The starting design is an 82-residue helical minibinder that sits against mannose-6-phosphate isomerase from Bacteroidota, mainly through its second helix. All structures and effects on binding described here are computed, not measured.

Target sequence: MSIHNKVIHKHLHEVNEFLAGDHTRLREVLHPANDNVELPYSLAHARLEPGAASLPHRLQKSDELYYFLEGRGALHVEEAVYPVQAGDAVLVPAGALQHLENTGQDQLTFLCIVSPPWSEAEEKVEQHRR

Starting design: QEEFERELKEYEEALEEISSYDNARYAASTVRYLVYAYVVDEELAEEYLEEARRIKDEGDPDAIEKLKELAERIIEKVKEEQ

Backbone model:
């Protein structure tokens, strides 16, 4: 349930990019913490360089919807692997182990819509270095 | 070990980017990545994660600089103990 009191208009290139906890380069386009509004979801634009992969992780209470813009990849959800390309969408249910791999020679760019909004408290990254 | 040093160099470059962030949550996210990727000792990892969260949640004007300093400490510790 969300309450919207005004139009929020964003230009992607004005949103700060950072290296996120799962190794992706993210821009938080819409997030309640940044935009001082109640939203039932958050929206991020993300990219992975060729050969990079996000860290395996779970969102304990949020669904994550991926929508792919450019490039090719493999989205791993538990034991299944979903090849992805521009125009594809994948909904990963709350609690599922997931990570995304860029399998192409160009950047993999995509949107992440997370509902309820992404939070660090519910994200569980599985440590697998070692 | 050479793969470890190459990957850690990538994070040292990201460390320089922290100064350009305009949000402590982003700096804290980069710190979490360092911990998840390189800190094997679970108790130490939790201590770093708690420190990053506290700095972010306190919201002082120098939170981003404090998070950069924390990231620097983590990298130095990891290099010394590998």
């Amino acid at each position: 349930m969300s309450i919207h009191n005004k139009v929020i208009h964003k230009h992607l290139h004005e949103v700060n990019e950072f290296l996120a906890g799962d190794h992706t380069r993210l821009r938080e386009v819409l997030h309640p913490a940044n935009d001082n509004v109640e939203l039932p979801y958050s929206l991020a634009h993300a990219r992975l360089e060729p050969g990079a992969a996000s860290l395996p992780h779970r969102l304990q209470k949020s669904d994550e919807l991926y929508y792919f813009l450019e490039g090719r990849g493999a989205l791993h959800v538990e034991e299944a692997v979903y090849p992805v390309q521009a125009g594809d969408a994948v909904l990963v249910p709350a609690g599922a182990l997931q990570h995304l791999e860029n399998t192409g020679q160009d950047q993999l760019t995509f949107l992440c819509i997370v509902s309820p909004p992404w939070s660090e408290a519910e994200e569980k990254v599985e440590q697998h270095r070692r | 070990q050479e793969e470890f040093e190459r990957e850690l160099k990538e994070y040292e470059e990201a460390l320089e980017e922290i100064s350009s962030y305009d949000n402590a949550r982003y700096a804290a996210s980069t710190v979490r990545y360092l911990v998840y990727a390189y800190v094997v000792d679970e108790e130490l990892a939790e201590e770093y994660l708690e420190e990053a969260r506290r700095i972010k949640d306190e919201g002082d004007p120098d939170a981003i600089e404090k998070l950069k300093e924390l990231a620097e400490r983590i990298i130095e510790k990891v290099k010394e103990e590998q």

On that helix, binder Y26 and S29 rest on target F18, while binder Y33 covers target L19, G21, H23 and L55. Salt bridges join binder E17 to target R25, binder R25 to target E28, and binder R32, R53 and K56 to target E120. Each mutant is built from and compared with the reference, the best design so far. Edited positions are always the binder's.

The first mutant changes R to E at position 32 and ranks higher. The arginine, on helix 2, forms a salt bridge with target E120, whereas glutamate only grazes that residue. These contacts do not explain the gain. The mutant becomes the reference.

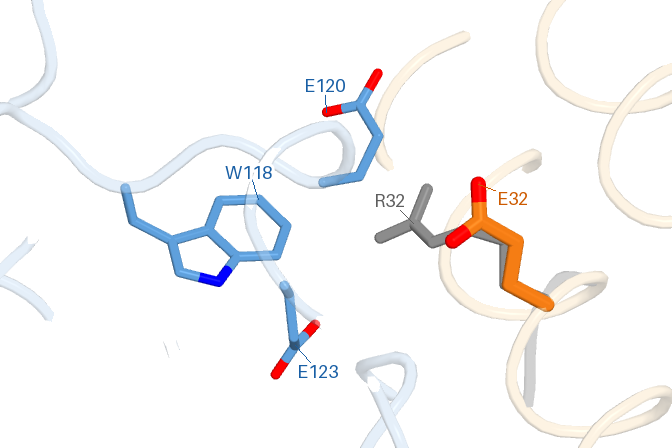
R to E at position 32, with the old side chain gray, the new one orange, and target W118, E120 and E123 blue. Here and below, any dashes link polar atoms that lie close in one sampled model; a bond that most other predictions lack is treated as absent in the text.

Combining Y to H at position 26, Y to H at position 33 and R to Q at position 53 ranks far lower. Binder H26 loses a hydrogen bond to target N34, and binder Q53 has no lasting contact. The smaller ring at 33 no longer reaches target G21 and L55 or hydrogen-bonds to target H23, a plausible cost that is not tested alone.

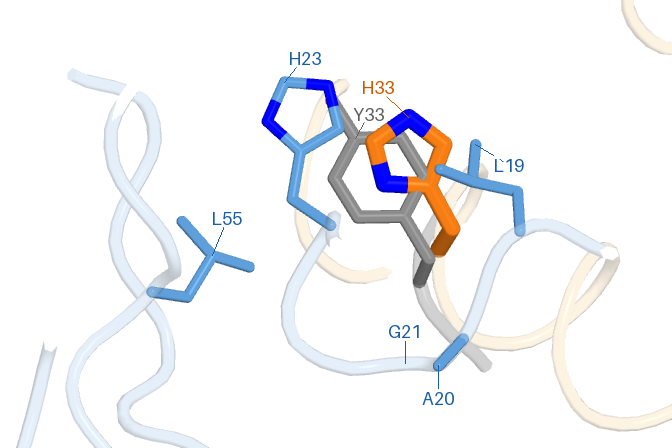
Y to H at position 33, beside target L19, G21, H23 and L55.

With D to Y at position 22, A to L at position 37 and Q to N at position 82, the design ranks far lower. In the reference, binder D22 hydrogen-bonds from a loop to target N16. The mutant cannot be placed reliably on the target, so its contacts are unknown.

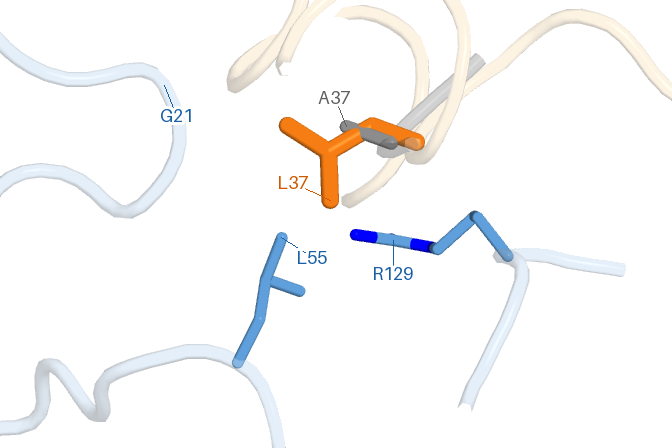
A to L at position 37, with target G21, L55 and R129.

Next come Y to H at position 26 and V to R at position 40, which together rank higher. Histidine keeps the contact with target F18 and the hydrogen bond to target E28, though not the one to N34. In the loop after helix 2, valine only skims target H128, while the longer arginine lies against target R129. That reach may help, but neither edit is isolated. Both carry forward.

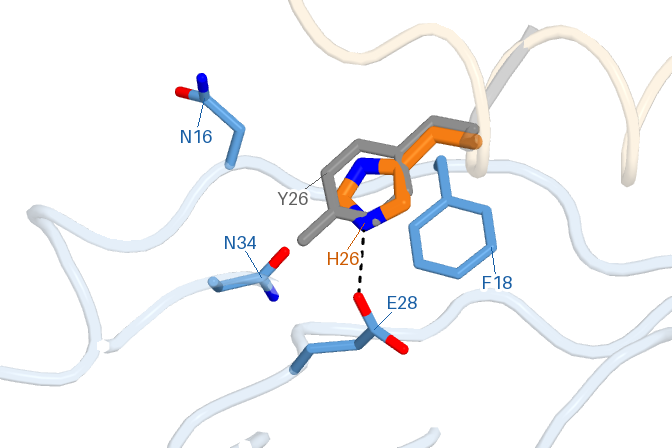
Y to H at position 26, near target F18, E28 and N34.

A mutant with R to K at position 25, A to W at position 37 and R to W at position 40 ranks lower. Lysine gives up arginine's salt bridges to target E28 and E120 and hydrogen bonds to target H31 and N34. The tryptophans meet target L55, H128 and R130, but binder Y33 loses target L55. Added bulk can trade one contact for another.

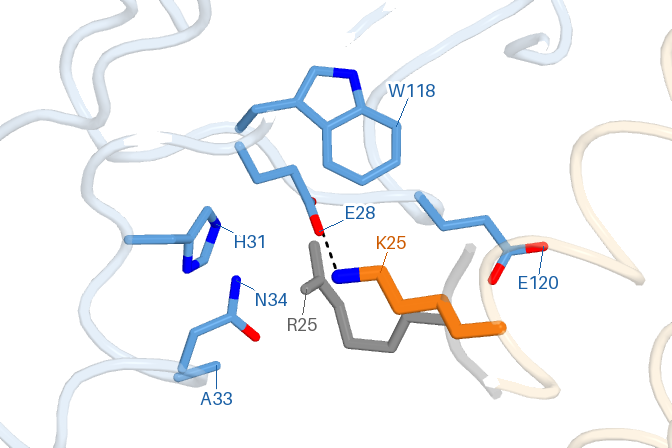
R to K at position 25, facing target E28, H31, N34 and E120.

On its own, S to E at position 29 ranks lower. Glutamate keeps serine's contacts with target F18 and A20, reaches target W118 and hydrogen-bonds to the backbone of target G21. However, it also sits near target E120 and E123, and repulsion among these acids may outweigh the gains in this reference.

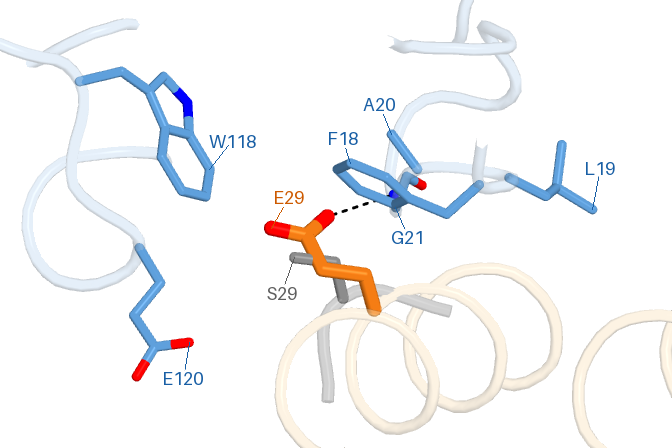
S to E at position 29, among target F18, A20, G21, W118 and E120.

Changing A to T at position 37 ranks lower. Either side chain only brushes target R129, but binder Y33, one helical turn away, loses its contact with target L55. The branched threonine may disturb how that ring sits.

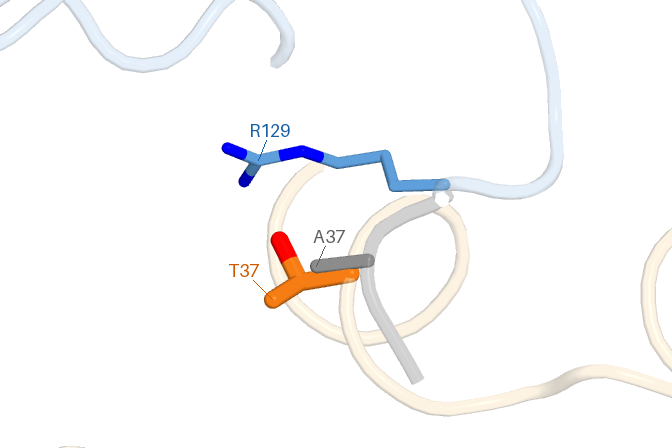
A to T at position 37, next to target R129.

The pair S to V at position 29 and Y to F at position 38 ranks far lower. Valine adds contact with target W118 and E120, and phenylalanine settles against target R129. Meanwhile target L19 loses both its backbone-to-backbone hydrogen bond with binder T30 and its contact with binder Y33. A close fit along this target strand may matter more than extra packing.

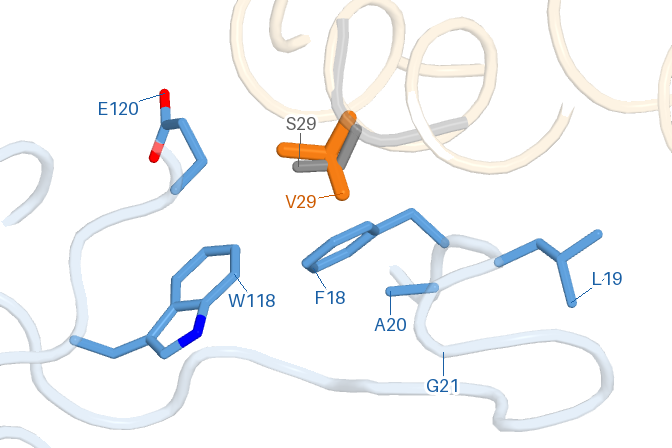
S to V at position 29, with target F18, L19, W118 and E120.

Together, R to K at position 25, R to K at position 40 and E to I at position 42 rank far lower. Binder K25 holds none of arginine's contacts, binder K40 no longer rests on target R129, and position 42 stays at the fringe, near target Q127. The drop cannot be assigned to one edit.

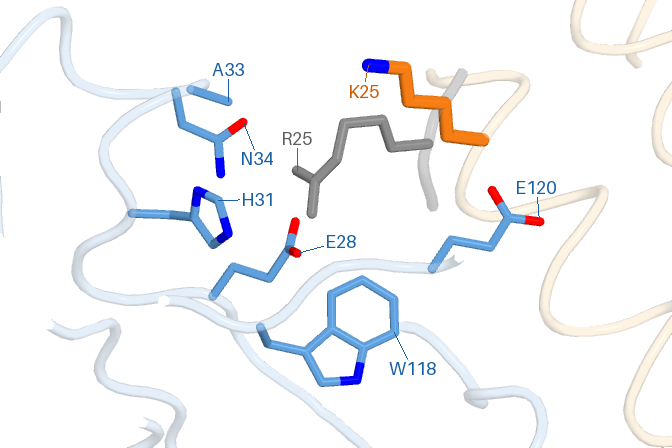
R to K at position 25, near target E28, A33, N34 and E120.

The single edit D to K at position 22 ranks lower. Aspartate hydrogen-bonds to target N16, which lysine hardly meets. A long, positive side chain that cannot accept a hydrogen bond seems a poor match here.

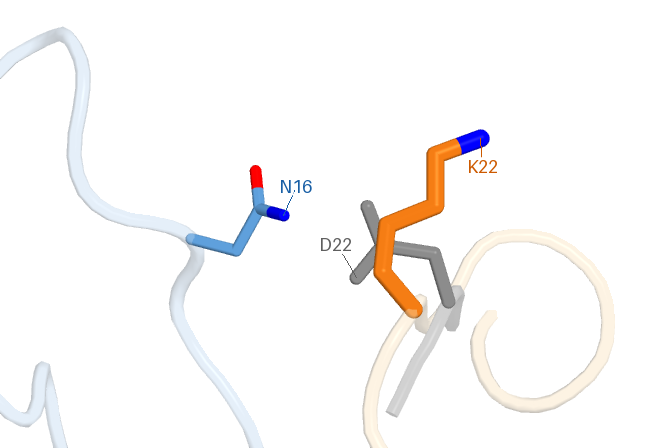
D to K at position 22, beside target N16.

When D to T at position 22 joins N to V at position 23 and E to R at position 32, the mutant ranks far lower. Threonine preserves the hydrogen bond to target N16, and arginine regains the salt bridge to target E120. Valine has no polar side-chain group to keep asparagine's bond to target N34, which may contribute to the fall.

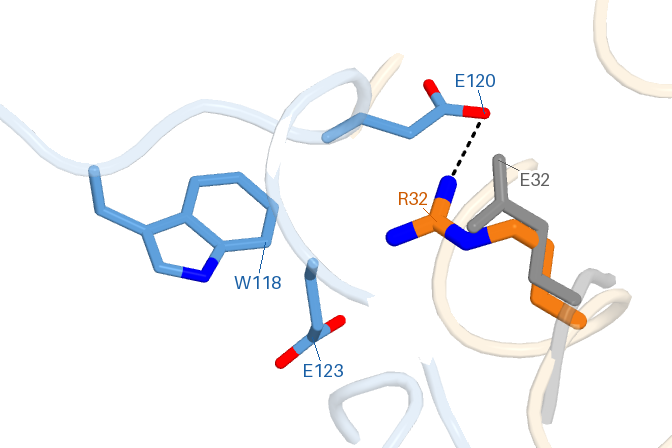
E to R at position 32, with target W118, E120 and E123.

Another mutant carries A to I at position 14, S to E at position 29 and E to R at position 32, and it ranks higher. Isoleucine, on helix 1, makes no consistent contact. Binder E29 again reaches target W118 and bonds to the backbone of target G21, but now binder R32 pairs with target E123, the acid close to it. Since E29 alone ranks lower, arginine plausibly offsets its charge, although a role for isoleucine is not excluded. All three edits enter the reference.

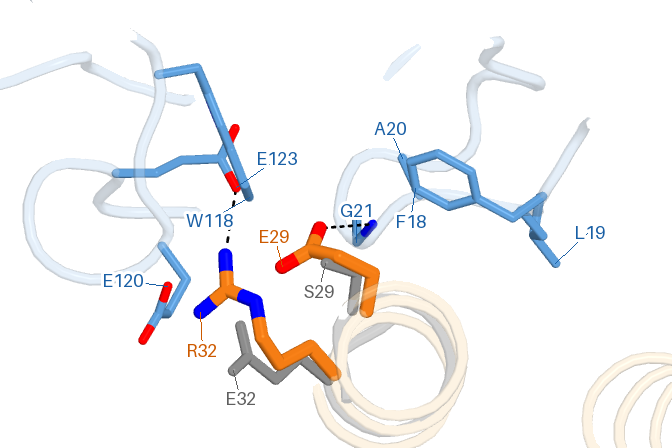
S to E at position 29 and E to R at position 32, with target G21, W118, E120 and E123.

Shortening E to D at position 29 ranks lower. Aspartate keeps the bonds to target G21 and remains near target E123, but falls short of target W118. Binder T30, Y33 and K56 also lose contacts. Glutamate's extra carbon appears to allow a better fit for the same charge.

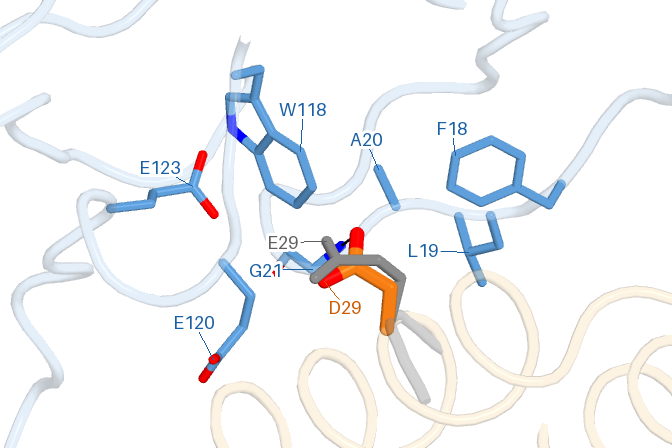
E to D at position 29, among target F18, G21, W118 and E123.

With E to N at position 10 and N to A at position 23, the design ranks far lower. In the reference, binder E10 grazes target H23 and binder N23 hydrogen-bonds to target N34. Alanine's side chain cannot make that bond, but the mutant's placement is too uncertain to establish a cause.

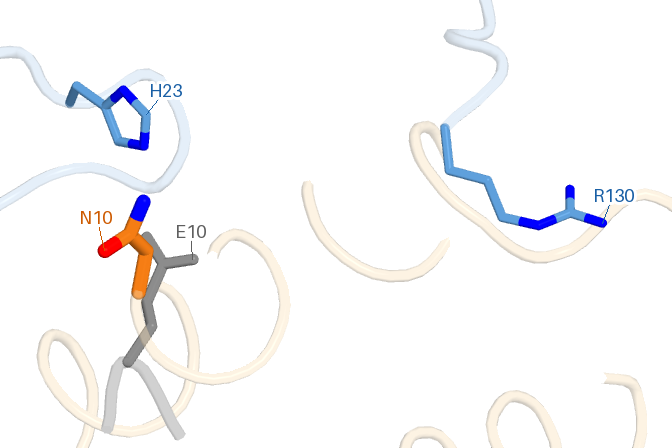
E to N at position 10, with target H23 and R130.

The combination of Y to F at position 21, R to H at position 40 and A to L at position 45 ranks far lower. Phenylalanine still lies on target F18 but lacks the hydroxyl that bonds to the backbone of target L19. Histidine and leucine offer little contact. Binder E29, T30 and Y33 also lose packing along target L19 to G21, suggesting a looser fit there.

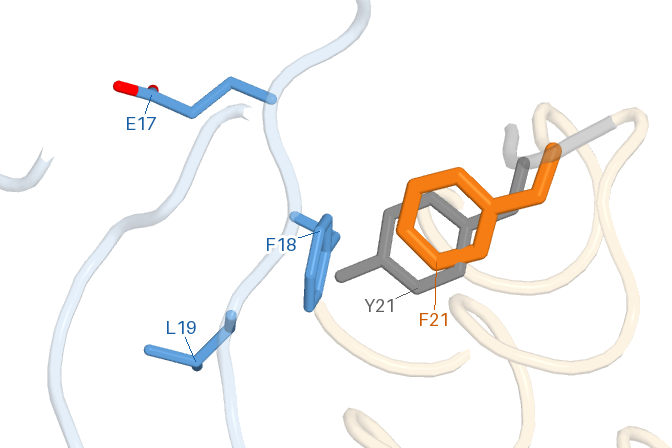
Y to F at position 21, beside target E17, F18 and L19.

Trimming T to S at position 30 leaves the rank about the same. Serine keeps the hydrogen bonds to the backbone of target L19 but loses threonine's packing there, while binder I14 picks up contact with that leucine. The methyl group seems dispensable. The reference keeps threonine.

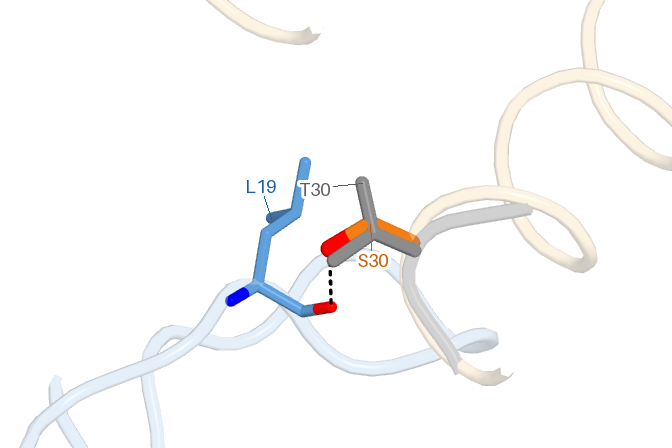
T to S at position 30, against target L19.

Made alone, R to K at position 25 ranks about level with the reference, which stays unchanged. Lysine loses the salt bridge to target E28, the contact with target A33 and the hydrogen bond to target N34. The contacts do not explain this tolerance, which cautions against blaming lysine for the earlier combined results.

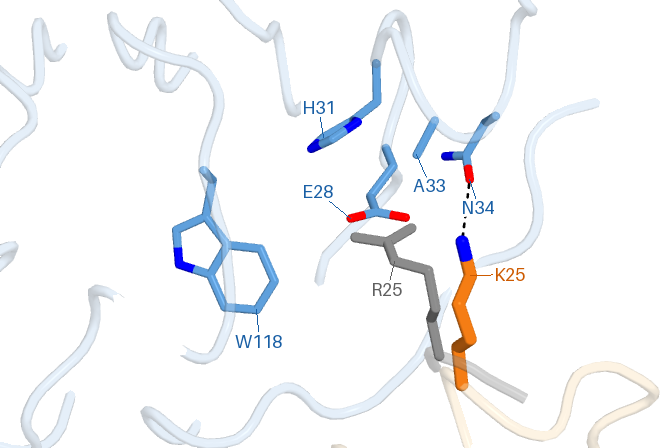
R to K at position 25, beside target E28, A33 and N34.

A mutant combining E to Y at position 17, R to W at position 40 and R to Y at position 53 ranks lower. Binder Y17 trades a salt bridge with target R25 for hydrogen bonds to target E17 and R25 and contact with target F18 and L19. Tryptophan lies along target R129 and R130, and binder Y53 meets target E120 as binder R32 loses its packing there. The added aromatic surface may not repay the lost interactions.

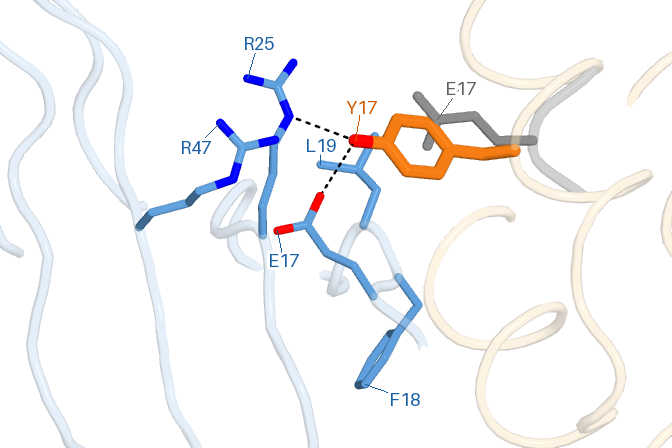
E to Y at position 17, with target E17, F18, L19 and R25.

The best design overall is the reference carrying A to I at position 14, Y to H at position 26, S to E at position 29 and V to R at position 40, with position 32 back to arginine. It ranks far higher than the start, and its interface is predicted with confidence.

Final design: QEEFERELKEYEEILEEISSYDNARHAAETVRYLVYAYVRDEELAEEYLEEARRIKDEGDPDAIEKLKELAERIIEKVKEEQ

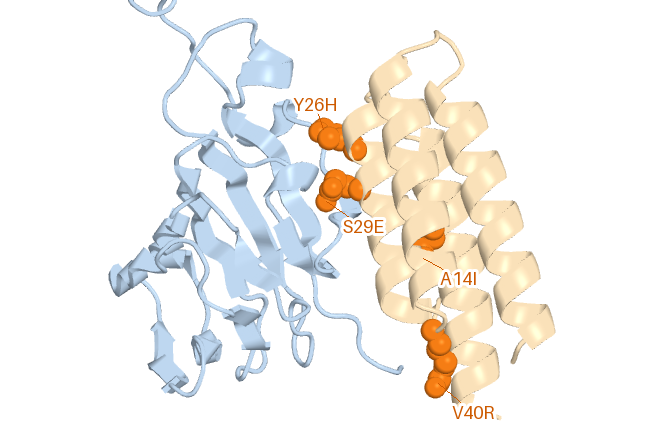
The final complex, with the target pale blue, the binder pale orange and side chains that differ from the start as orange spheres.

The predictions favor a binder that fits closely along target F18 to H23, combining packing with hydrogen bonds to the target backbone. On the binder, that means tyrosines at 21 and 33, a hydrogen-bonding ring at 26, and a small hydroxyl side chain at 30. Glutamate is favored at 29 when accompanied by R32 and I14, probably because the arginine balances charge near target E120 and E123. Short polar residues at 22 and 23 suit target N16 and N34. The best design has alanine at 37 and arginine at 40, while position 25 tolerates lysine as well as arginine.

The predictions disfavor an uncompensated or shortened acid at 29, lysine at 22, larger side chains at 37, and added bulk that displaces existing contacts with target L19 or L55.